The target was an archaeal DUF4258 domain-containing protein.

Target sequence: MIVARRILYTRHARQRMILRGISEREVNDALRKGIKRTQDGKIVVSYMYFEVVYVVRGEDVWVITVQFRW

Starting antibody Fv, numbered sequentially along each chain: VH: EVQLVQSGPELKKPGASVKVSCKASGYTFTDYSINWVRQAPGQGLEWMGWIDTDSGATTYADDFKGRFVFSLDTSVSTAYLQISSLKAEDTAVYYCERDDLDDNWGQGTLVTVSS VL: DIQVTQSPSSLSASVGDRVTITCITSTDVGYFLNWYQQKPGKVPKLLISGGSVLQPGVPSRFSGSGSGTDFTLTISSLQPEDVATYYCLQFDLLWSTFGQGTKVEIK

Modelled complex:
């Protein structure tokens, strides 16, 4: 059975999302549809024009930051 | 280990200026914002604003627009808070803070403004 | 500005008591609210993220609940080491706002 993970945002991630115009919906789409890699103990998912950096802690997905792909 | 190390205490006269430094180590400085927080003696925490260490963009809380300026020197992984035209009511501990999963605070810098 | 009203301003309770601290925001902030603990003479420490998620190393007697405008921090069984001032912080927009704090003491 696949357990849906809770998606949580650090304050930094929220600030960067707002500053860069990346919505929660777009982050959710990236997490579902993007191409994943590991980097420095974190998961980076690439989707469209941006990347989401996150970790899994227990049953939670913690979005650490967002960044442009370029 | 992530560390934020702030400059030492300052004793100033009204009308002077002060520049508090916050040197980061243990991570890539431009990956995380720096927030500034004030705490006057015996009082609560006040969020002053933040600086995006990648772009240099700043946001100031309304009470801190004017005499309070955030800046960076990314070559030495350091954020600065400058306060001009110091007033007695600026006497406080000033914290820098980096937010991620496990928040990190500087040790605080006491700025005392007295005649 | 988003106003954050924290209550009570102070409380005194016995060891083992259940303690409840509330924060009410002037606008809907979703889940974008954190709780901090500041022990006397120490720097603040993040306890609860996103209204309800315990930070690593935080004892399970701490819990957070609520979303939108009404948020609660609960200490299920107060311990001597919990003597501190507790703050909420909203961060829905580019700026943040601390509540005024709740000083918790042992009777």

The structures and outcomes here were all computed rather than measured, so any effect on binding is at best a reasonable guess.

## Trial 1: Light 89 and 93

We begin with light L89A and L93I, which together underperformed the starting design in silico by a wide margin. Both positions lay in CDR-L3, where L89 had packed against target R11 and L93 had only grazed target I18. The variant could not be placed reliably on the target, so its contacts were unknown. Shortening leucine to alanine may have removed support for the arginine, although the two changes were not separated. The starting design remained the template, the best design so far.

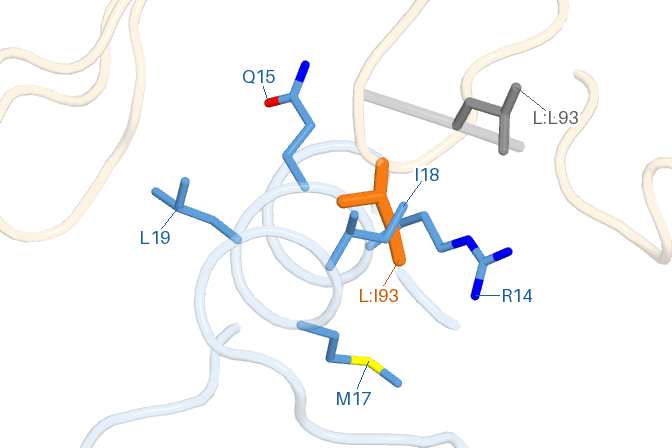
Light L93I near target Q15, I18 and L19, with the variant laid onto the earlier pose, the old side chain in gray, the new one in orange and target residues in blue. Dashes in these pictures mark polar contacts in a single prediction; the text follows the consensus of the predictions, so the two can differ.

## Trial 2: Heavy 32, light 56 and 91

Next came heavy Y32W with light P56A and F91I, and this combination underperformed in silico. In the template, heavy Y32 rested against target H12 and I64, light P56 against target R57, and light F91 against target R11 and R14. No dependable pose emerged for the variant. A flat aromatic ring can lie along an arginine side chain in a way that isoleucine cannot, so losing F91 was one plausible cost. The bulkier tryptophan or the loss of a rigid proline could also have mattered.

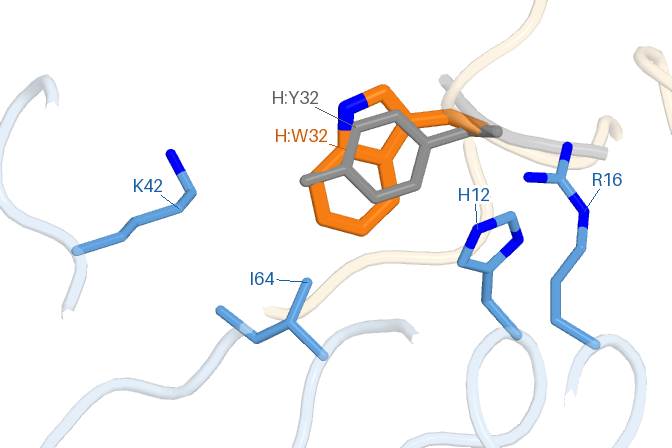
Heavy Y32W with target H12, R16, K42 and I64.

## Trial 3: Heavy 55 and 99, light 53

With heavy S55T and D99E plus light V53T, the design performed about level with the template in silico. Heavy T55 packed against target L19, which the serine had hardly reached. In CDR-H3, E99 kept the salt bridge and packing with target R11 but gave up the aspartate's hydrogen bonds to the backbone of target R11 and H12. Light T53 lost the valine's contact with target L8, stayed against target W62, and formed hydrogen bonds to target D60 and W62. The gains and losses may have offset one another, and none of the changes was kept.

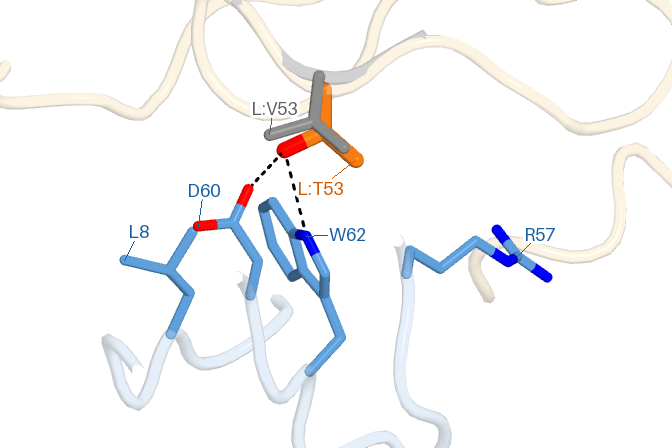
Light V53T among target L8, R57, D60 and W62, with the old binder laid onto the new pose.

## Trial 4: Heavy 97 and 101, light 49

Heavy E97D and L101Y, combined with light S49H, underperformed in silico. Heavy E97 had formed a salt bridge with target R11. Heavy L101 had nestled among target T10, R57, W62 and I64, while light S49, a framework residue, touched that same W62. The new pose was too uncertain to interpret, but placing larger rings at both positions beside the tryptophan could have crowded that patch.

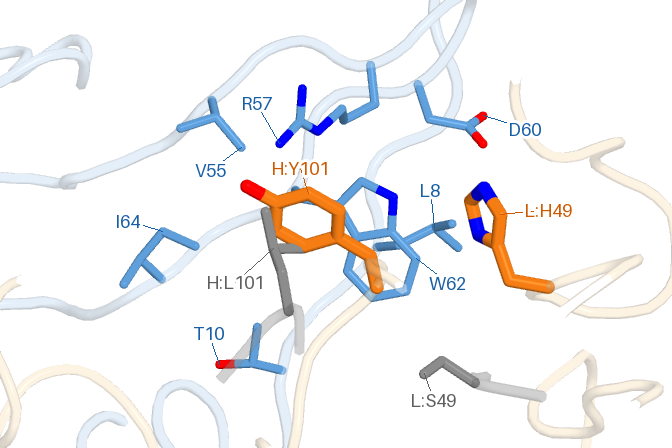
Heavy L101Y and light S49H around target T10, R57, W62 and I64.

## Trial 5: Heavy 97, light 91 and 94

The variant carrying heavy E97R with light F91Y and L94I underperformed badly in silico. The original residues had paired with target R11, packed against target R11 and R14, and leaned on target I18, respectively. The prediction settled on no convincing complex. Charge reversal was the natural suspect, since it put an arginine where an acid had met the target's own arginine, but the light chain changes may have contributed.

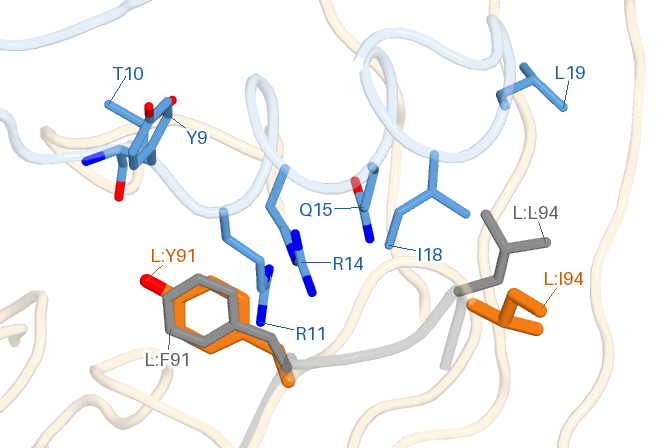
Light F91Y and L94I near target R11, R14 and I18, with the variant laid onto the earlier pose.

## Trial 6: Heavy 101 and 102, light 49

Here the changes were heavy L101H and D102S and light S49G, and the result underperformed the template severely in silico. Heavy L101 and light S49 had both contacted target W62, whereas heavy D102 had merely brushed target R57. Again there was no trustworthy pose. Histidine is more polar than leucine and may have suited the surface of target W62 and I64 poorly. As in trial 4, however, heavy 101 and light 49 changed together, so their effects could not be told apart.

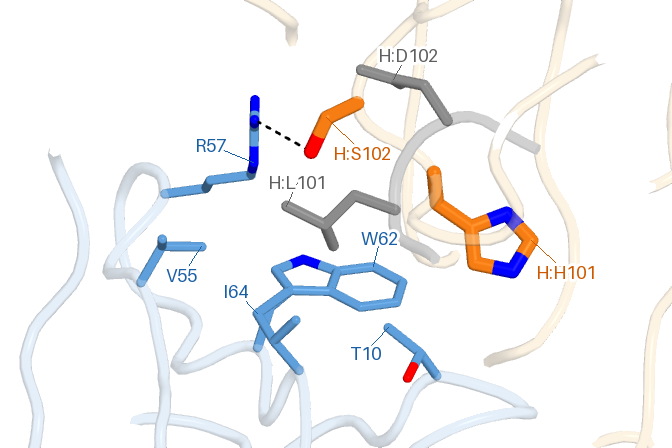
Heavy L101H and D102S beside target T10, R57, W62 and I64.

## Trial 7: Heavy 33, light 32 and 89

Heavy S33T, light F32L and light L89K together underperformed in silico by a large margin. Heavy S33 had hydrogen-bonded to target H12 through both its backbone and its side chain. Light F32 had covered target Y9, R14 and E24, and light L89 had supported target R11. With no reliable structure for the variant, we can only infer a cause. Lysine may have been repelled by R11, leucine offered less surface than the ring, and threonine added bulk at a close polar contact.

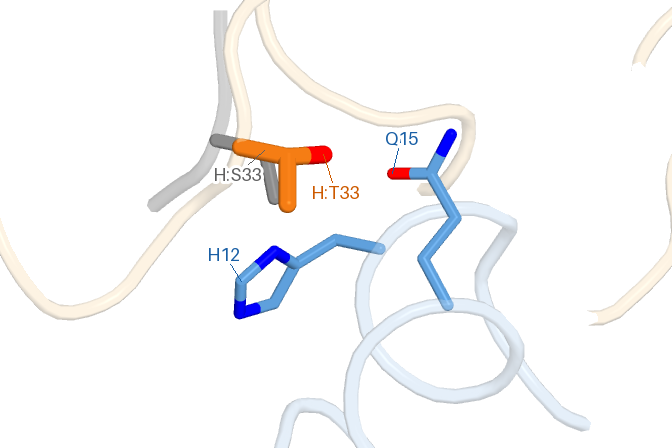
Heavy S33T next to target H12 and Q15, with the variant laid onto the earlier pose.

## Trial 8: Heavy 99

A single change, heavy D99N, outperformed the template in silico. Asparagine gave up the salt bridge to target R11 but preserved the packing against it and the hydrogen bonds to the backbone of target R11 and H12. Nearby, heavy S33 gained a hydrogen bond to target Q15. Because this change stood alone, it showed that the prediction did not require a charge at heavy 99. Perhaps heavy E97 already supplied enough negative charge for the arginine. This variant became the template.

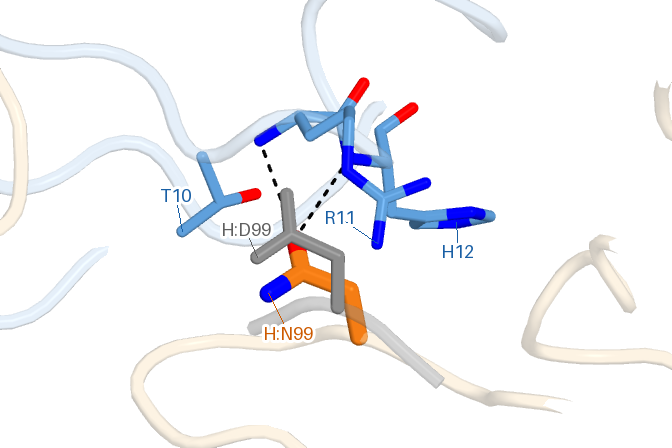
Heavy D99N with target T10, R11 and H12.

## Trial 9: Heavy 99, light 31 and 92

Heavy N99E then came with light Y31R and D92F, and the trio outperformed the new template in silico. Heavy E99 restored a salt bridge to target R11 but lost the asparagine's packing and backbone hydrogen bonds. Light R31 replaced a tyrosine that had scarcely touched target L8, and it brought a positive charge close to target R6. Light F92 lost the aspartate's salt bridge to target R14 while retaining the hydrogen bond made by its own backbone. These contacts did not explain the improvement. All three changes were carried forward.

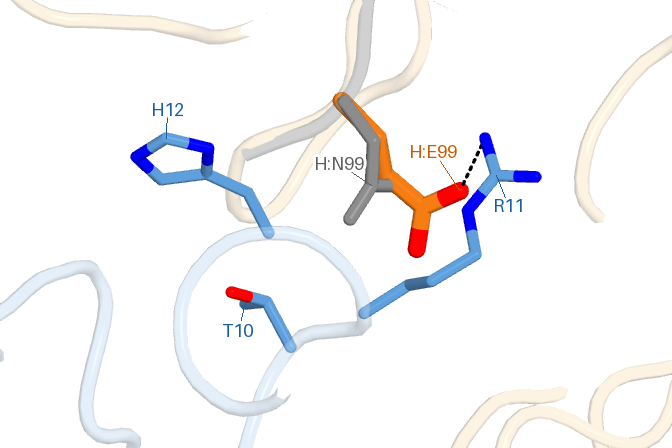
Heavy N99E with target T10, R11 and H12.

## Trial 10: Light 49 and 92

Light S49E and F92G roughly matched the template in silico. Light E49 still packed against target W62, and light G92 still hydrogen-bonded to target R14, as might be expected of a contact that needs only the binder's backbone. Light R31 was no longer close to target R6, instead forming a salt bridge with target E24 and a hydrogen bond to the backbone of target I7. Meanwhile, heavy D52 stopped packing against target R16, and heavy L101 against target V55. The template stayed as it was.

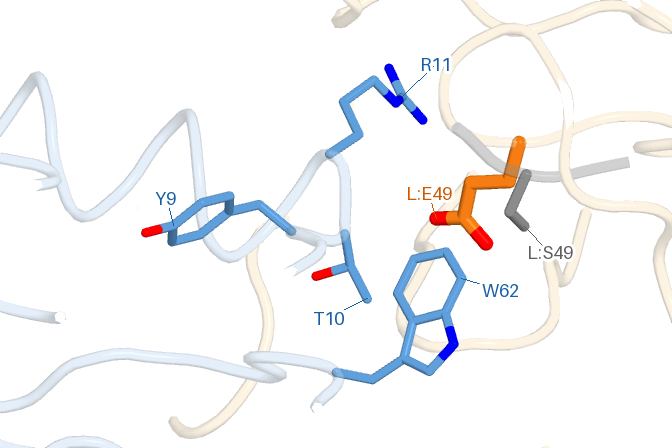
Light S49E near target Y9, T10, R11 and W62.

## Trial 11: Light 52 and 93

The pair light S52G and L93I outperformed the template in silico. In CDR-L2, S52 had made only glancing contact with target R6, and glycine made no consistent contact at all. Light L93 had by now packed against target I18, which isoleucine only skimmed, and light L89 lost its packing against target R11. The gain was therefore not evident from the contacts, though glycine may have let its loop relax. Both changes entered the template. Since L93I had also appeared in trial 1, the result cast more suspicion on its partner there, light L89A.

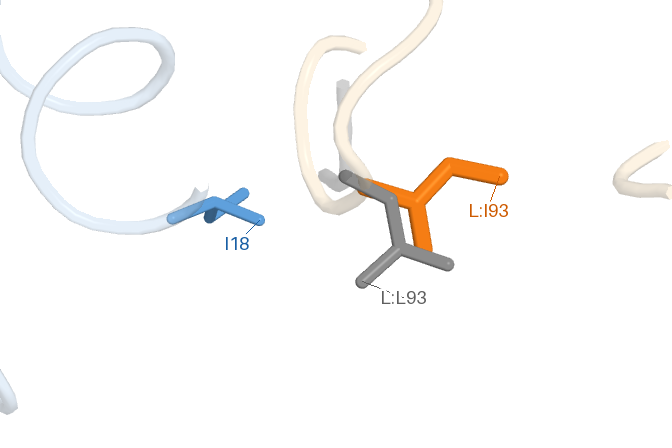
Light L93I beside target I18.

## Trial 12: Heavy 100, light 32

Heavy D100S with light F32W left performance in silico essentially unchanged. Serine, like the aspartate before it, only brushed target T10 and I64. Tryptophan maintained the packing against target Y9 and R14 and also reached target E24, which phenylalanine no longer touched in this template. Elsewhere, heavy D52 lost its packing against target R16. There seemed to be room for the larger ring but no clear reward, and neither change was adopted.

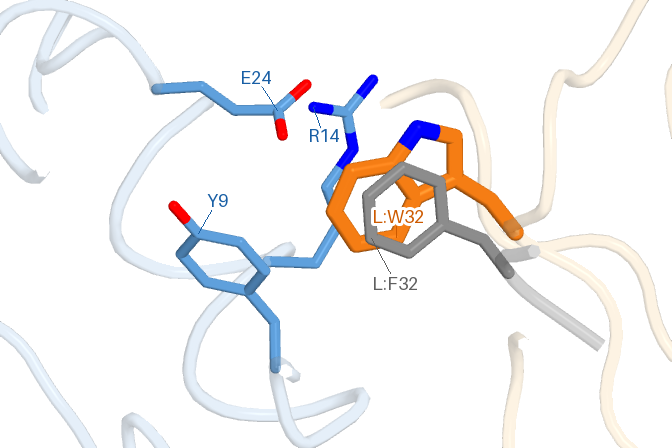
Light F32W against target Y9, R14 and E24.

## Trial 13: Heavy 31, light 32 and 56

Combining heavy D31E with light F32I and P56A gave a design that underperformed in silico. The backbone of heavy 31 kept its hydrogen bonds to target H12 and R16. Light I32 held on to target R14 but lost target Y9, and light A56 lost the proline's faint contact with target R57. Although light L89 regained target R11, heavy E99 lost a hydrogen bond it had acquired to that residue's backbone, and light L94 lost its packing against target L19. The cost may have come from these scattered losses rather than any single one.

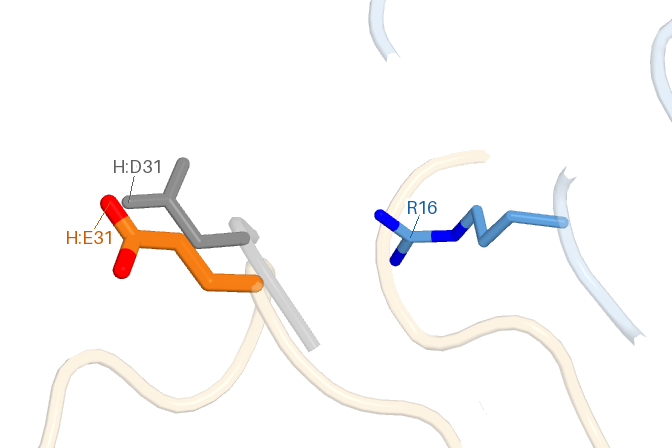
Heavy D31E with target R16.

## Trial 14: Heavy 54, light 32 and 93

Heavy D54E, light F32W and light I93V performed on a par with the template in silico. The longer acid in CDR-H2 preserved the salt bridge to target R20, suggesting that charge mattered more there than exact length. Light W32 again added target E24 to its contacts with target Y9 and R14. Valine at light 93 grazed target I18 just as isoleucine had, and light L89 packed against target R11 once more. Nothing was carried forward.

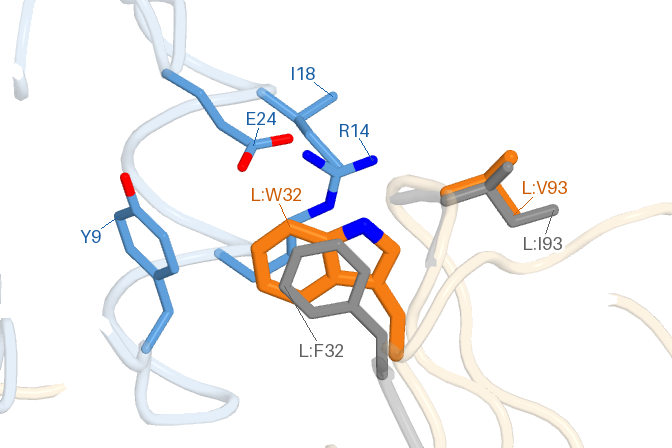
Light F32W and I93V with target Y9, R14, I18 and E24.

## Trial 15: Heavy 97, light 32 and 93

For heavy E97D with light F32Q and I93V, the outcome in silico was another near tie. Heavy D97 retained the salt bridge to target R11, so the shorter acid was probably not the sole problem in trial 4. Light Q32 kept target R14 but lost target Y9, while light V93 stayed at the fringe of target I18. New packing appeared between heavy N35 and target R11, and between light F91 and target T10. Losing Y9 could evidently be tolerated, so that loss alone was unlikely to explain trial 13. The template was retained.

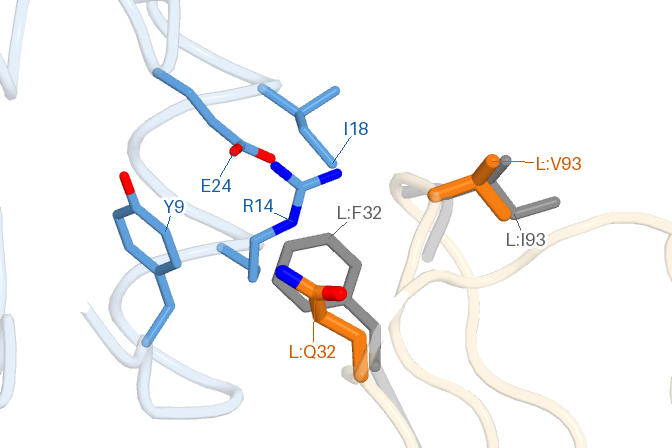
Light F32Q and I93V with target Y9, R14, I18 and E24.

## Trial 16: Heavy 100, light 32 and 92

Heavy D100E, alongside light F32L and F92M, underperformed sharply in silico. In the template, heavy D100 lay at the edge of target T10 and I64, light F32 packed against target Y9 and R14, and light F92 bonded to target R14 through its backbone. The variant yielded no credible pose. Every design with leucine or isoleucine at light 32 had fared poorly, whereas tryptophan and glutamine were tolerated. That hinted at a preference for a flat ring or amide beside the arginine, although no such change was tested alone.

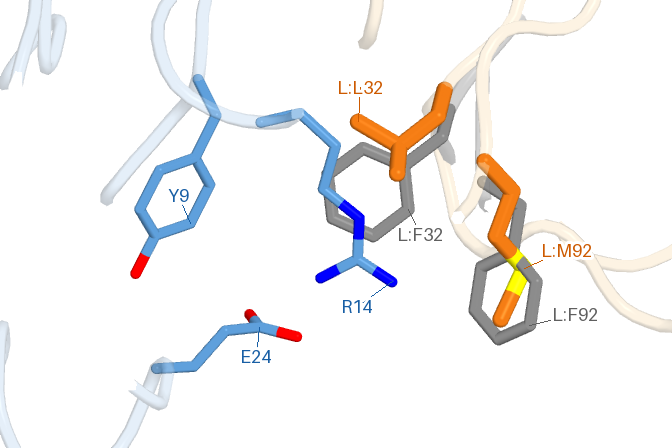
Light F32L and F92M near target Y9, R14 and E24, with the variant laid onto the earlier pose.

## Trial 17: Heavy 99 and 100, light 94

Heavy E99N and D100S, together with light L94A, outperformed the template in silico. Asparagine surrendered the salt bridge to target R11, kept the packing and the hydrogen bond to its backbone, and recovered the bond to the backbone of target H12. Heavy S100 remained marginal to target T10 and I64. Light A94 lost the leucine's packing against target I18 and L19, only skimming I18. Light L89 regained target R11, while heavy L101 lost target V55 and R57. The return of asparagine echoed trial 8, but the credit could not be assigned to it alone. All three changes were kept.

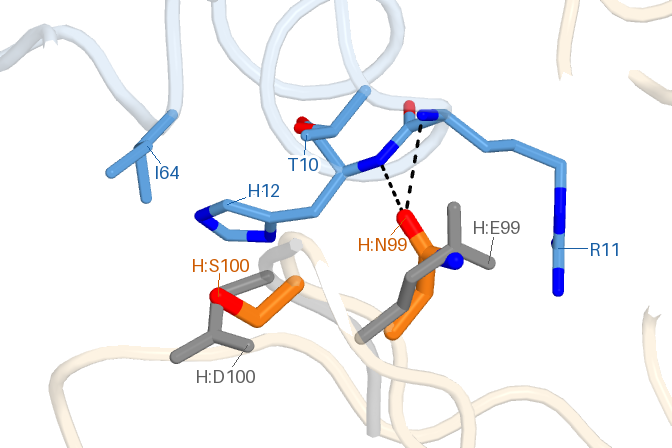
Heavy E99N and D100S with target T10, R11, H12 and I64.

## What the target wants

The design from trial 17 was the best overall, and it far outperformed the start in silico, with a confidently predicted interface. It carried heavy D99N and D100S and light Y31R, S52G, D92F, L93I and L94A.

Final sequence: VH: EVQLVQSGPELKKPGASVKVSCKASGYTFTDYSINWVRQAPGQGLEWMGWIDTDSGATTYADDFKGRFVFSLDTSVSTAYLQISSLKAEDTAVYYCERNSLDDNWGQGTLVTVSS VL: DIQVTQSPSSLSASVGDRVTITCITSTDVGRFLNWYQQKPGKVPKLLISGGGVLQPGVPSRFSGSGSGTDFTLTISSLQPEDVATYYCLQFFIAWSTFGQGTKVEIK

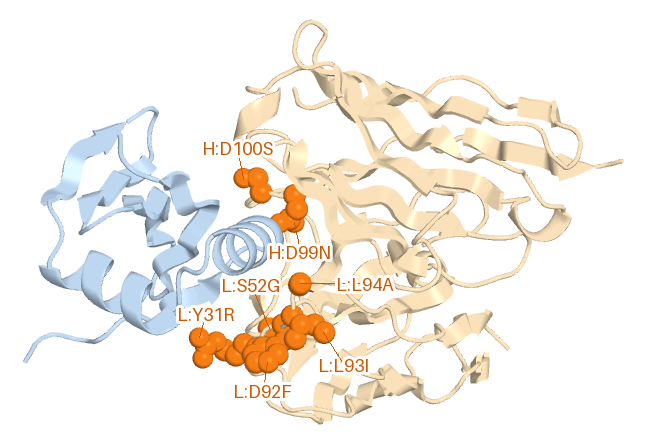
The final complex, with the target in pale blue, the binder in pale orange and side chains that differ from the start as orange spheres.

The predictions favored a binder built around the target's arginine-rich helix. Target R11 was met by an acid at heavy 97, a hydrogen bond from heavy N35, and packing from light L89 and F91. At heavy 99, asparagine was preferred to aspartate and reached the backbone of target R11 and H12, although glutamate also served. Small polar heavy S33 bonded to target H12 and Q15, and acids at heavy 52 and 54 met target R16 and R20 between them.

Around that core, the modelled interface used aromatic side chains: heavy Y32 on target H12 and I64, heavy W50 on target Q15 and L19, and light F32 on target Y9, R14 and E24. Heavy L101 supplied a compact hydrophobic contact to target W62 and I64. Heavy 30 and 31 and light 51 and 92 hydrogen-bonded through their backbones, and light 93 and 94 needed little packing.

The predictions argued against positive charge beside target R11, trimming light L89, leucine or isoleucine at light 32, and polar rings at heavy 101, though each warning came from combined changes. Above all, they favored well-placed hydrogen bonds and packing around the helix over pairing an acid with every arginine.